Tuning a nanobody against a HAD family phosphatase

The target is a HAD family phosphatase from Anaerobiospirillum: MALTLREQIDLYPYVIFDMDGTLLNSEIWHHEAWNQMLTEFGMPRLSTAQLYSFGGLPTPEISRRICELNHVQADINAMSKRKTELYTTKYMFNPEPFPEICNLLKELSASGKRIAIATSSHKKESEYLLGKHGILPYVHALITGEQVQRGKPNPDIYLLAAQKLGTPAEQCLVFEDTVVGMAGVKNAHMAAVKVFDGHYDCDHVIPFEEDWSPSQA

The starting nanobody, numbered sequentially rather than by an antibody scheme: EVQLVESGGGTVQPGGSLRLSCEVSGTNFRILVAGWDRQAPGKQRELVATIFRRGRTIYADSVKGRFAISRDKDKNTVYLEMNNLKPEDTAVYYCDVAWIERSGLRVDVSWGQGTQVTVSS

The predicted pose of the binder on its target:
Amino acid sequence: MALTLREQIDLYPYVIFDMDGTLLNSEIWHHEAWNQMLTEFGMPRLSTAQLYSFGGLPTPEISRRICELNHVQADINAMSKRKTELYTTKYMFNPEPFPEICNLLKELSASGKRIAIATSSHKKESEYLLGKHGILPYVHALITGEQVQRGKPNPDIYLLAAQKLGTPAEQCLVFEDTVVGMAGVKNAHMAAVKVFDGHYDCDHVIPFEEDWSPSQA
Amino acid sequence: EVQLVESGGGTVQPGGSLRLSCEVSGTNFRILVAGWDRQAPGKQRELVATIFRRGRTIYADSVKGRFAISRDKDKNTVYLEMNNLKPEDTAVYYCDVAWIERSGLRVDVSWGQGTQVTVSS
């Protein structure tokens, strides 16, 4: 009687995907860059749980929280700059697609849906990776971090994606993997599918009308 | 906030087995990611095993096939089964969890004080 998750997804004519952690397995490489920077600064490496707790946060905020965890006052800007340098020079091209979610994107686009990607990452990196892995031809709009003043959990990036797709928010379905990102979706008044580690992490679509908590998704 | 109680460490001979436990308690929380790290004398802390909310696991290459991480969702307990132990597995083992309160947006981390595992001939 009840629709399957896929049947629920198929009801939406406009679909927005987060990139990092949703379409691309970039998290493990960000973790390597963080831990290499920490070693250089004489700080302990972080556990997987500690690094996961930073999902969706901007780089300077992560650096600040690391200083809090270690009870030190270090140069937040230097830490952030060095992590970014390590990522961009050593790891930025390593991410591979999550097959399940990327295949879904392609199927939805081929069925006539309009697709956007909304990412906190920069334009050059995003275009390169999405182009390299054959995703970009299926995408109607790419919204990158430098196009908005406020990042997640603010709705700005999702509202801009909807604008570029030419749709009201309530006709959009967003795929997101982080608590912070899901909060952005809720704040945009859009429907959501929670994903995690390249797979669906939910049994149903969360419609925009539902009163739900990003921490519970 | 949450609290962790670790147990199961000890001394065993090479080839032996141990089961570490990490009991997580608190109110109105959900564990998102849990794991075990270890630190041998004079070495940096290293990843041993991670378990994600929906059951996916990650292992360090040095322990694959010998160690198994699991969790009992009903008891909020994370286990590390360690088999075929070797002298190089000697270390302090730390449990940590990423968790979130029901109404919060912040993912927090709690960790234990560690439990000693010694593998000696």
């Amino acid at each position: 009687m009840a629709l399957t998750l896929r049947e629920q997804i198929d009801l939406y004519p406009y679909v927005i995907f987060d990139m990092d952690g949703t379409l691309l397995n970039s998290e493990i490489w960000h973790h390597e860059a963080w831990n290499q920077m920490l070693t250089e600064f004489g700080m302990p490496r972080l556990s997987t749980a500690q690094l996961y707790s930073f999902g969706g946060l901007p780089t300077p905020e992560i650096s600040r929280r690391i200083c809090e965890l270690n009870h030190v006052q270090a140069d937040i800007n230097a830490m952030s700059k060095r992590k970014t340098e390590l990522y961009t020079t050593k790891y930025m091209f390593n991410p591979e697609p999550f097959p399940e979610i990327c295949n879904l994107l392609k199927e939805l686009s081929a069925s006539g849906k309009r697709i956007a990607i909304a990412t906190s990452s920069h334009k050059k990196e995003s275009e390169y990776l999405l182009g390299k892995h054959g995703i970009l031809p299926y995408v109607h709009a790419l919204i990158t971090g430098e196009q908005v003043q406020r990042g997640k959990p603010n709705p700005d990036i999702y509202l801009l994606a909807a604008q570029k797709l030419g749709t009201p928010a309530e006709q959009c379905l967003v795929f997101e993997d982080t608590v912070v990102g899901m909060a952005g979706v809720k704040n945009a008044h859009m429907a959501a599918v929670k994903v995690f580690d390249g797979h669906y992490d939910c049994d149903h679509v969360i419609p925009f009308e539902e009163d739900w908590s990003p921490s519970q998704a | 906030e949450v609290q962790l109680v670790e147990s199961g460490g000890g001394t065993v001979q090479p080839g032996g087995s141990l089961r570490l436990s990490c009991e997580v308690s608190g109110t109105n929380f959900r564990i998102l990611v849990a794991g075990w790290d270890r630190q041998a004398p004079g070495k940096q802390r290293e990843l041993v095993a991670t378990i994600f909310r929906r059951g996916r696991t990650i292992y360090a290459d040095s322990v694959k096939g010998r160690f198994a991480i699991s969790r009992d969702k009903d008891k909020n307990t994370v286990y590390l089964e360690m088999n075929n132990l070797k002298p190089e597995d000697t270390a302090v083992y730390y449990c940590d969890v990423a968790w979130i309160e029901r109404s919060g947006l912040r993912v927090d981390v709690s960790w234990g004080q560690g439990t000693q595992v010694t593998v000696s001939s």

All structures and binding outcomes here are computer predictions based on a model's assessment of the interface, not measurements.

Trial 1. The binder's Phe52, in CDR2, rests against target Phe196. What does tyrosine in place of Phe52 do?

Result: The change is predicted to be helpful and is kept. The ring still meets Phe196, and its added hydroxyl forms a hydrogen bond with target Glu27, which may explain the gain. The binder's Arg30 meanwhile lets go of target Gln216 and Ala217.

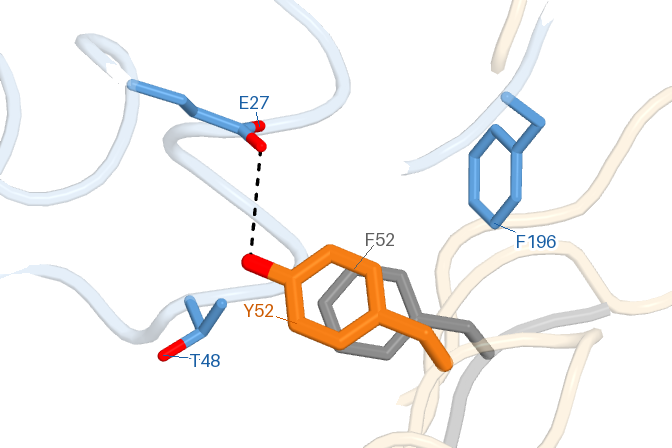
Tyrosine (orange) in place of the binder's Phe52 (gray), with target Glu27, Thr48 and Phe196 in blue. In every panel, a dashed line is a polar contact in that particular model; some don't hold up in repeat predictions, and the text doesn't count them.

Trial 2. In CDR3, the backbone of Arg102 hydrogen-bonds to target Ser215 and Gln216. How does proline in place of Arg102 fare?

Result: This is predicted to be helpful, and it carries forward. Pro102 has no lasting contact with the target, so contacts do not explain the gain. Proline restricts the backbone and may steady a useful loop shape.

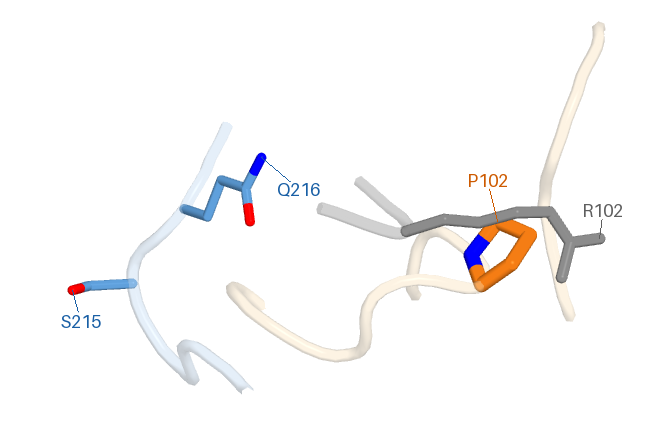
Proline in place of the binder's Arg102, with target Ser215 and Gln216.

Trial 3. The binder's Arg106, also in CDR3, only grazes target Val179. What about serine in place of Arg106?

Result: Serine is predicted to be harmless but no improvement, and is not adopted. It grazes Val179 too, suggesting that the long, charged side chain contributes little.

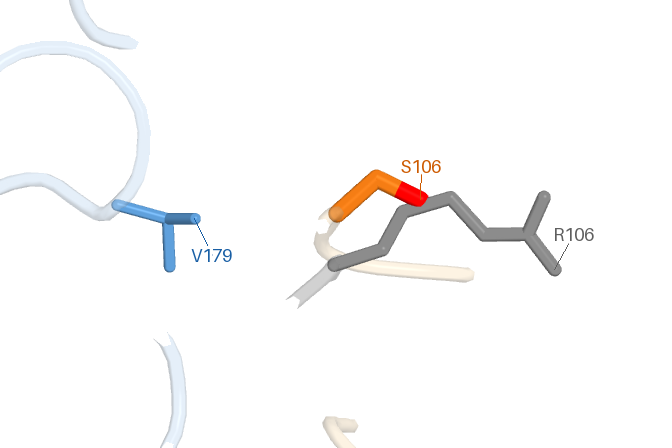
Serine in place of the binder's Arg106, with target Val179.

Trial 4. In the binder, Arg30 (CDR1) and Glu101 (CDR3) now have no stable target contact, Ile58 (CDR2) brushes target Ile28, and Leu105 (CDR3) lies against target Pro214. What happens with phenylalanine in place of both Arg30 and Ile58, aspartate in place of Glu101 and glutamate in place of Leu105?

Result: Together they are predicted to be helpful, and all four join the best design so far. Phe30 settles against target Pro214 and Ser215, Glu105 skims target Val179 and Ala183, and Phe58 and Asp101 find no regular partner. The binder's Arg53 moves from target Phe196 to Pro214, while its Tyr52 loses the bond to Glu27. Aromatic rings pack well against proline, so Phe30 is a plausible contributor, but this trial cannot divide the credit.

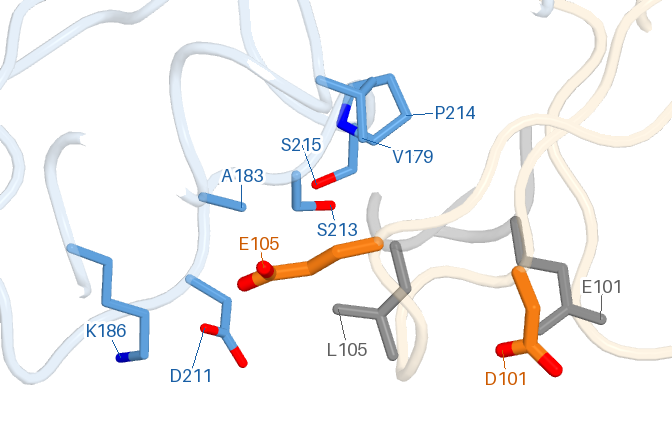
Glutamate in place of the binder's Leu105 and aspartate in place of its Glu101, with target Val179, Ala183, Pro214 and Ser215.

Trial 5. Leu32 in CDR1 touches the target's Tyr52 and Pro214. Does isoleucine in place of Leu32 matter?

Result: The swap is predicted to be harmful and is dropped. Ile32 meets target Phe196 instead, and the binder's Arg53 and Ile100 lose target Pro214 and Val179, respectively. The two side chains are the same size, so branching nearer the backbone probably spoils the fit.

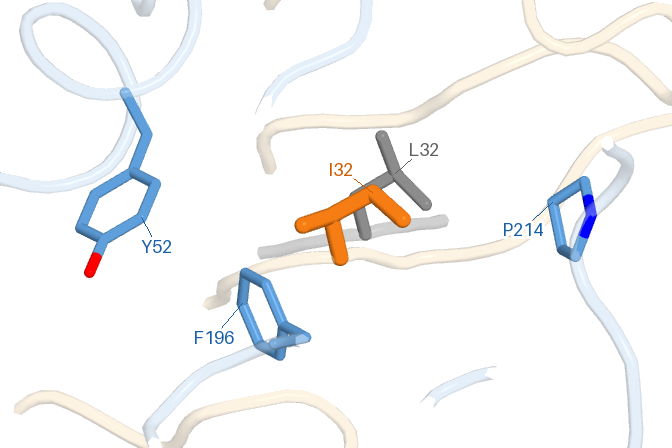
Isoleucine in place of the binder's Leu32, with target Tyr52, Phe196 and Pro214.

Trial 6. Arg53 in CDR2 forms a salt bridge with target Asp201 and lies against target Pro214, hydrogen-bonding to its backbone. In CDR3, Glu105 skims target Val179 and Ala183, Val107 contacts target Tyr52, Ser53 and Val179, and Val109 contacts target Ala49 and Gln50. What follows from lysine in place of both Arg53 and Val109, tyrosine in place of Glu105 and asparagine in place of Val107?

Result: The set is predicted to be very harmful and is discarded. The binder shifts on the target. Lys53 keeps the salt bridge and Tyr105 bonds to the backbone of target Tyr52 and Ser53, but Asn107 retains only Ser53, and Lys109 scarcely reaches target Gln50 and Leu69. Losing the valines' nonpolar packing may be costly, though no change is isolated.

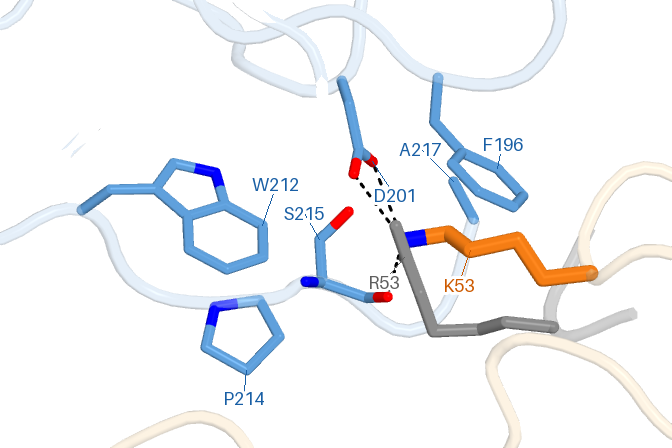
Lysine in place of the binder's Arg53, with target Phe196, Asp201, Pro214 and Ser215.

Trial 7. The binder's Glu105 has only glancing contact with target Val179 and Ala183. What does reversing its charge, with lysine in place of Glu105, do?

Result: The reversal is predicted to be harmless, with no real gain, so Glu105 stays. Lys105 forms a salt bridge with target Asp211, while the binder's Arg53 trades target Pro214 for Phe196 and its Ile100 trades target Val179 for Trp212. The gains and losses may cancel.

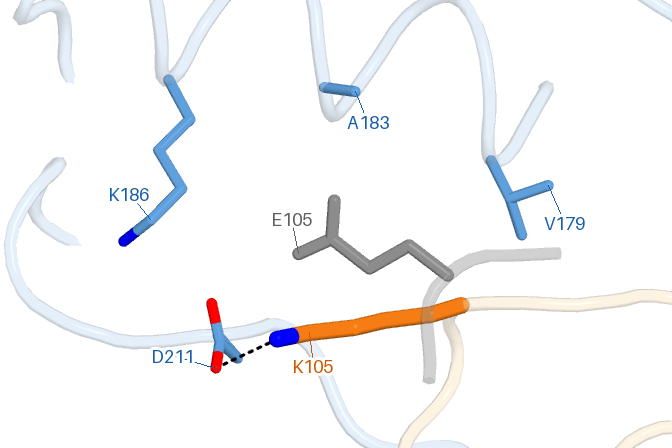
Lysine in place of the binder's Glu105, with target Val179, Ala183, Lys186 and Asp211.

Trial 8. Val33 in CDR1 sits against the target's Tyr52. How does the design respond to serine in place of Val33?

Result: Serine is predicted to be severely harmful, and valine stays. The variant cannot be placed reliably on the target, so its contacts are unknown. A small polar side chain is probably a poor substitute for valine's methyl groups against the aromatic ring.

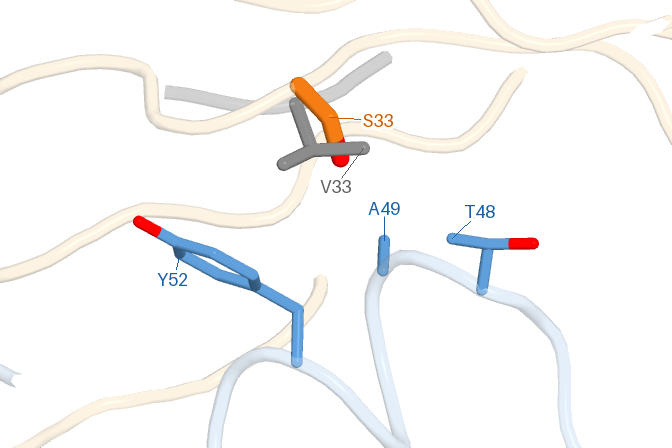
Serine in place of the binder's Val33, overlaid on the earlier design's pose, with target Thr48, Ala49 and Tyr52.

Trial 9. The binder's Arg53 spans target Asp201 and Pro214. What if there is tyrosine in place of Arg53?

Result: This change is predicted to be harmless, roughly matching the best design so far without replacing it. Tyr53 hydrogen-bonds to target Lys194 and Asp201 and nestles against Phe196, Trp212 and Pro214. Broad packing plus hydrogen bonding can apparently stand in for the salt bridge.

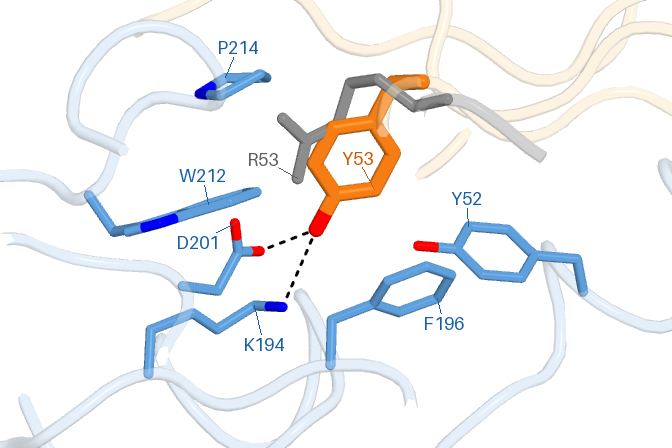
Tyrosine in place of the binder's Arg53, with target Lys194, Phe196, Asp201, Trp212 and Pro214.

Trial 10. Thr50 in CDR2 touches target Thr48 and hydrogen-bonds to it. What is the effect of proline in place of Thr50?

Result: Proline is predicted to be neutral and is not kept. It preserves the packing against Thr48 without the hydrogen bond, and the binder's Arg53 loses its bond to the target's Pro214 backbone. Neither bond seems essential.

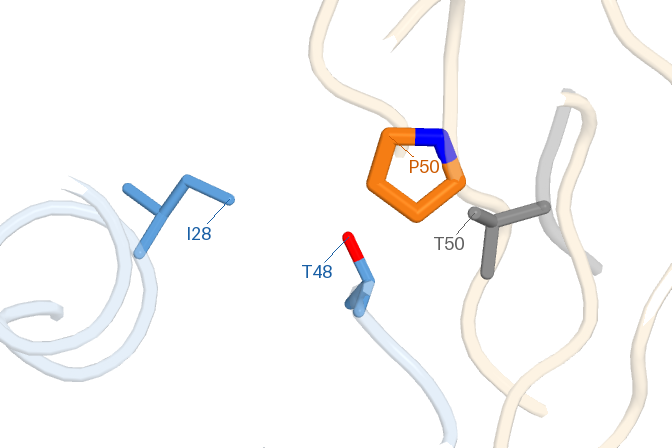
Proline in place of the binder's Thr50, with target Ile28 and Thr48.

Trial 11. The binder's Val33 meets target Tyr52, its own Tyr52 meets target Phe196, its Phe58 has no persistent contact, and its Ile100 (CDR3) touches target Val179 and Pro214. What comes of asparagine in place of Val33, tryptophan in place of Tyr52, valine in place of Phe58 and arginine in place of Ile100?

Result: The combination is predicted to be very harmful and is set aside. No dependable bound arrangement emerges. A polar residue at position 33 echoes trial 8, but added bulk at 52 or charge at 100 could also contribute.

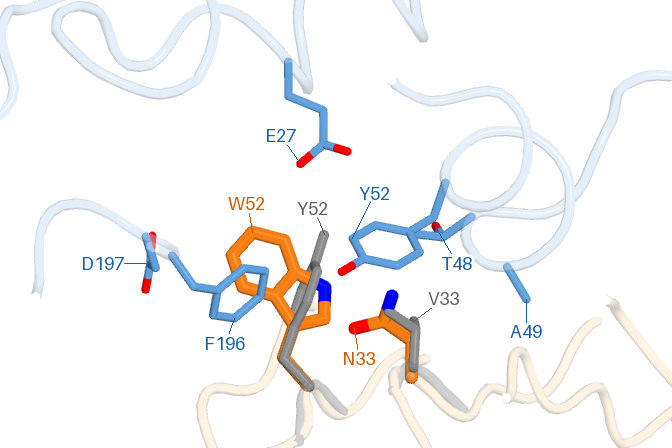
Tryptophan in place of the binder's Tyr52 and asparagine in place of its Val33, overlaid on the earlier design's pose, with target Glu27, Tyr52 and Phe196.

Trial 12. The binder's Leu32 lies against target Tyr52 and Pro214. How does tryptophan in place of Leu32 turn out?

Result: It is predicted to be strongly harmful, so leucine remains. The model finds no convincing way to seat this variant. The large double ring probably exceeds the available space, which, alongside the isoleucine result, suggests a site sensitive to shape.

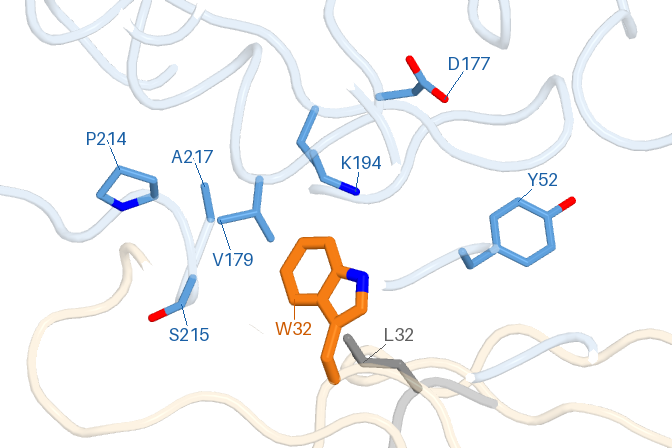
Tryptophan in place of the binder's Leu32, with target Tyr52, Val179 and Pro214.

Trial 13. The binder's Phe30 covers target Pro214 and Ser215, its Glu105 brushes target Val179 and Ala183, and its Ala34 (CDR1) and Pro102 have no consistent contact. What about arginine in place of both Phe30 and Pro102, serine in place of Ala34 and phenylalanine in place of Glu105?

Result: This group is predicted to be very harmful and goes no further. Arg30 only skims the target, and Ser34 has no partner. Arg102 regains a backbone hydrogen bond to Ser215, and Phe105 reaches Pro214, which the binder's Arg53 and Ile100 both lose. Undoing the earlier changes at 30 and 102 plausibly accounts for part of the harm, but the effects cannot be separated.

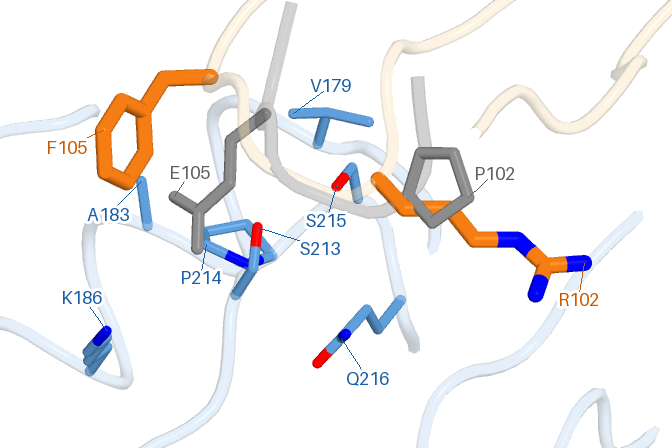
Phenylalanine in place of the binder's Glu105 and arginine in place of its Pro102, with target Val179, Ala183, Pro214 and Ser215.

Trial 14. The binder's Arg53 pairs with target Asp201 and contacts target Pro214. What does glutamine in place of Arg53 do?

Result: Glutamine is predicted to be harmful and is not adopted. It hydrogen-bonds to Asp201 and touches target Phe196 but leaves Pro214, and the binder's Arg54 loses its own salt bridge to Asp201. Since uncharged tyrosine is tolerated, the likely problem is giving up the charge without enough packing in return.

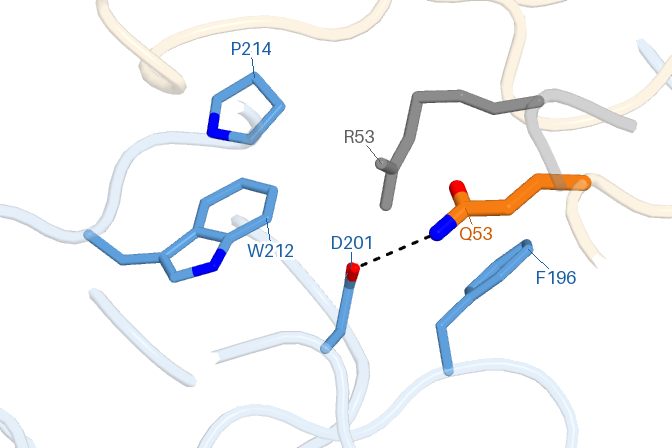
Glutamine in place of the binder's Arg53, with target Phe196, Asp201, Trp212 and Pro214.

Trial 15. Arg56 in CDR2 lies against target Asp197 and forms a salt bridge with it. How does glutamine in place of Arg56 compare?

Result: The change is predicted to be harmful, and arginine stays. Gln56 still touches Asp197 and hydrogen-bonds to it, so the charge pairing itself probably matters.

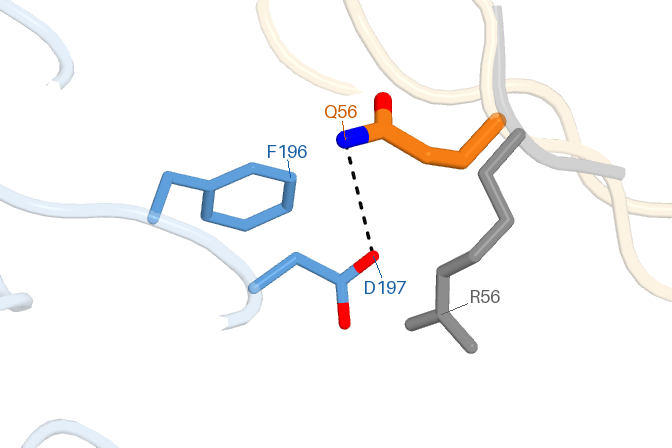
Glutamine in place of the binder's Arg56, with target Phe196 and Asp197.

Trial 16. The binder's Phe30 rests on target Pro214 and Ser215. What happens with isoleucine in place of Phe30?

Result: Isoleucine is predicted to be harmful and is rejected. It reaches Pro214 but not Ser215, and the binder's Arg53 and Ile100 lose target Pro214 and Val179, respectively. New framework contacts from Asp37 and Gln44 do not compensate. A broad, flat ring seems to suit this stretch of the target better than a branched chain.

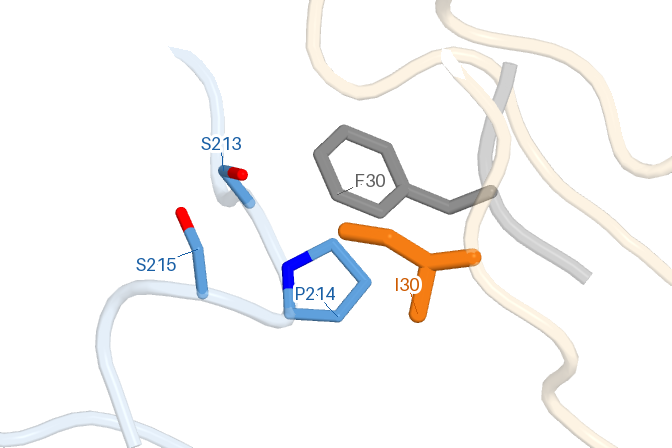
Isoleucine in place of the binder's Phe30, with target Ser213, Pro214 and Ser215.

Trial 17. The binder's Val107 contacts target Tyr52, Ser53 and Val179. Does isoleucine in place of Val107 make a difference?

Result: It is predicted to be harmless but brings no advantage, so valine stays. Ile107 keeps the same partners, suggesting room for a slightly larger nonpolar side chain.

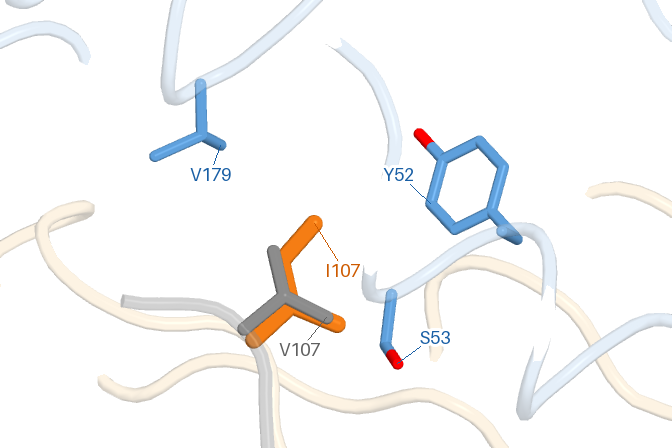
Isoleucine in place of the binder's Val107, with target Tyr52, Ser53 and Val179.

The best design overall comes from trial 4 and carries Phe30, Tyr52, Phe58, Asp101, Pro102 and Glu105. Its interface is modelled with confidence, and it is predicted to bind far better than the starting nanobody.

Its sequence: EVQLVESGGGTVQPGGSLRLSCEVSGTNFFILVAGWDRQAPGKQRELVATIYRRGRTFYADSVKGRFAISRDKDKNTVYLEMNNLKPEDTAVYYCDVAWIDPSGERVDVSWGQGTQVTVSS

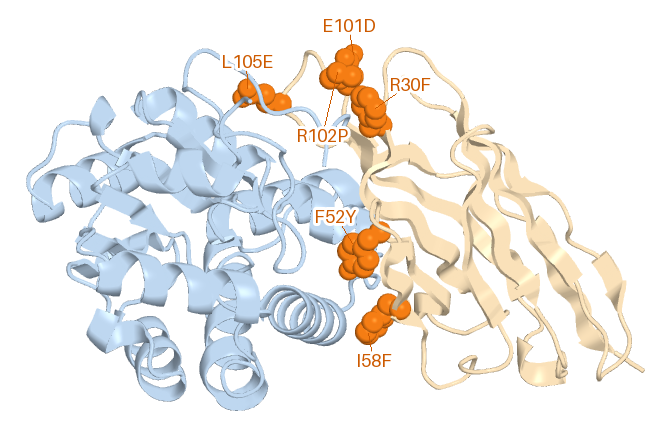
The whole final complex, with the target pale blue, the binder pale orange and the side chains that differ from the start as orange spheres.

For this target, the predictions favor well-fitted nonpolar side chains against its Tyr52, Val179 and Pro214. On the binder, that means phenylalanine at 30, leucine at 32, valine at 33, and valine or isoleucine at 107. The binder's Ile100 and Val109 extend the packing, though neither is tested alone. Tyrosine is preferred to phenylalanine at binder position 52, beside target Phe196, and proline to arginine at 102, perhaps for loop shape.

Facing target Asp197 and Asp201, the predictions favor a positively charged CDR2, with arginine at 56 and either arginine or a well-packed tyrosine at 53, next to the untested salt bridge of Arg54. Binder positions 50, 105 and 106 tolerate the single changes tried. The choices they disfavor are polar residues at 33, a bulkier or differently branched side chain at 32, isoleucine at 30, and glutamine at 53 or 56.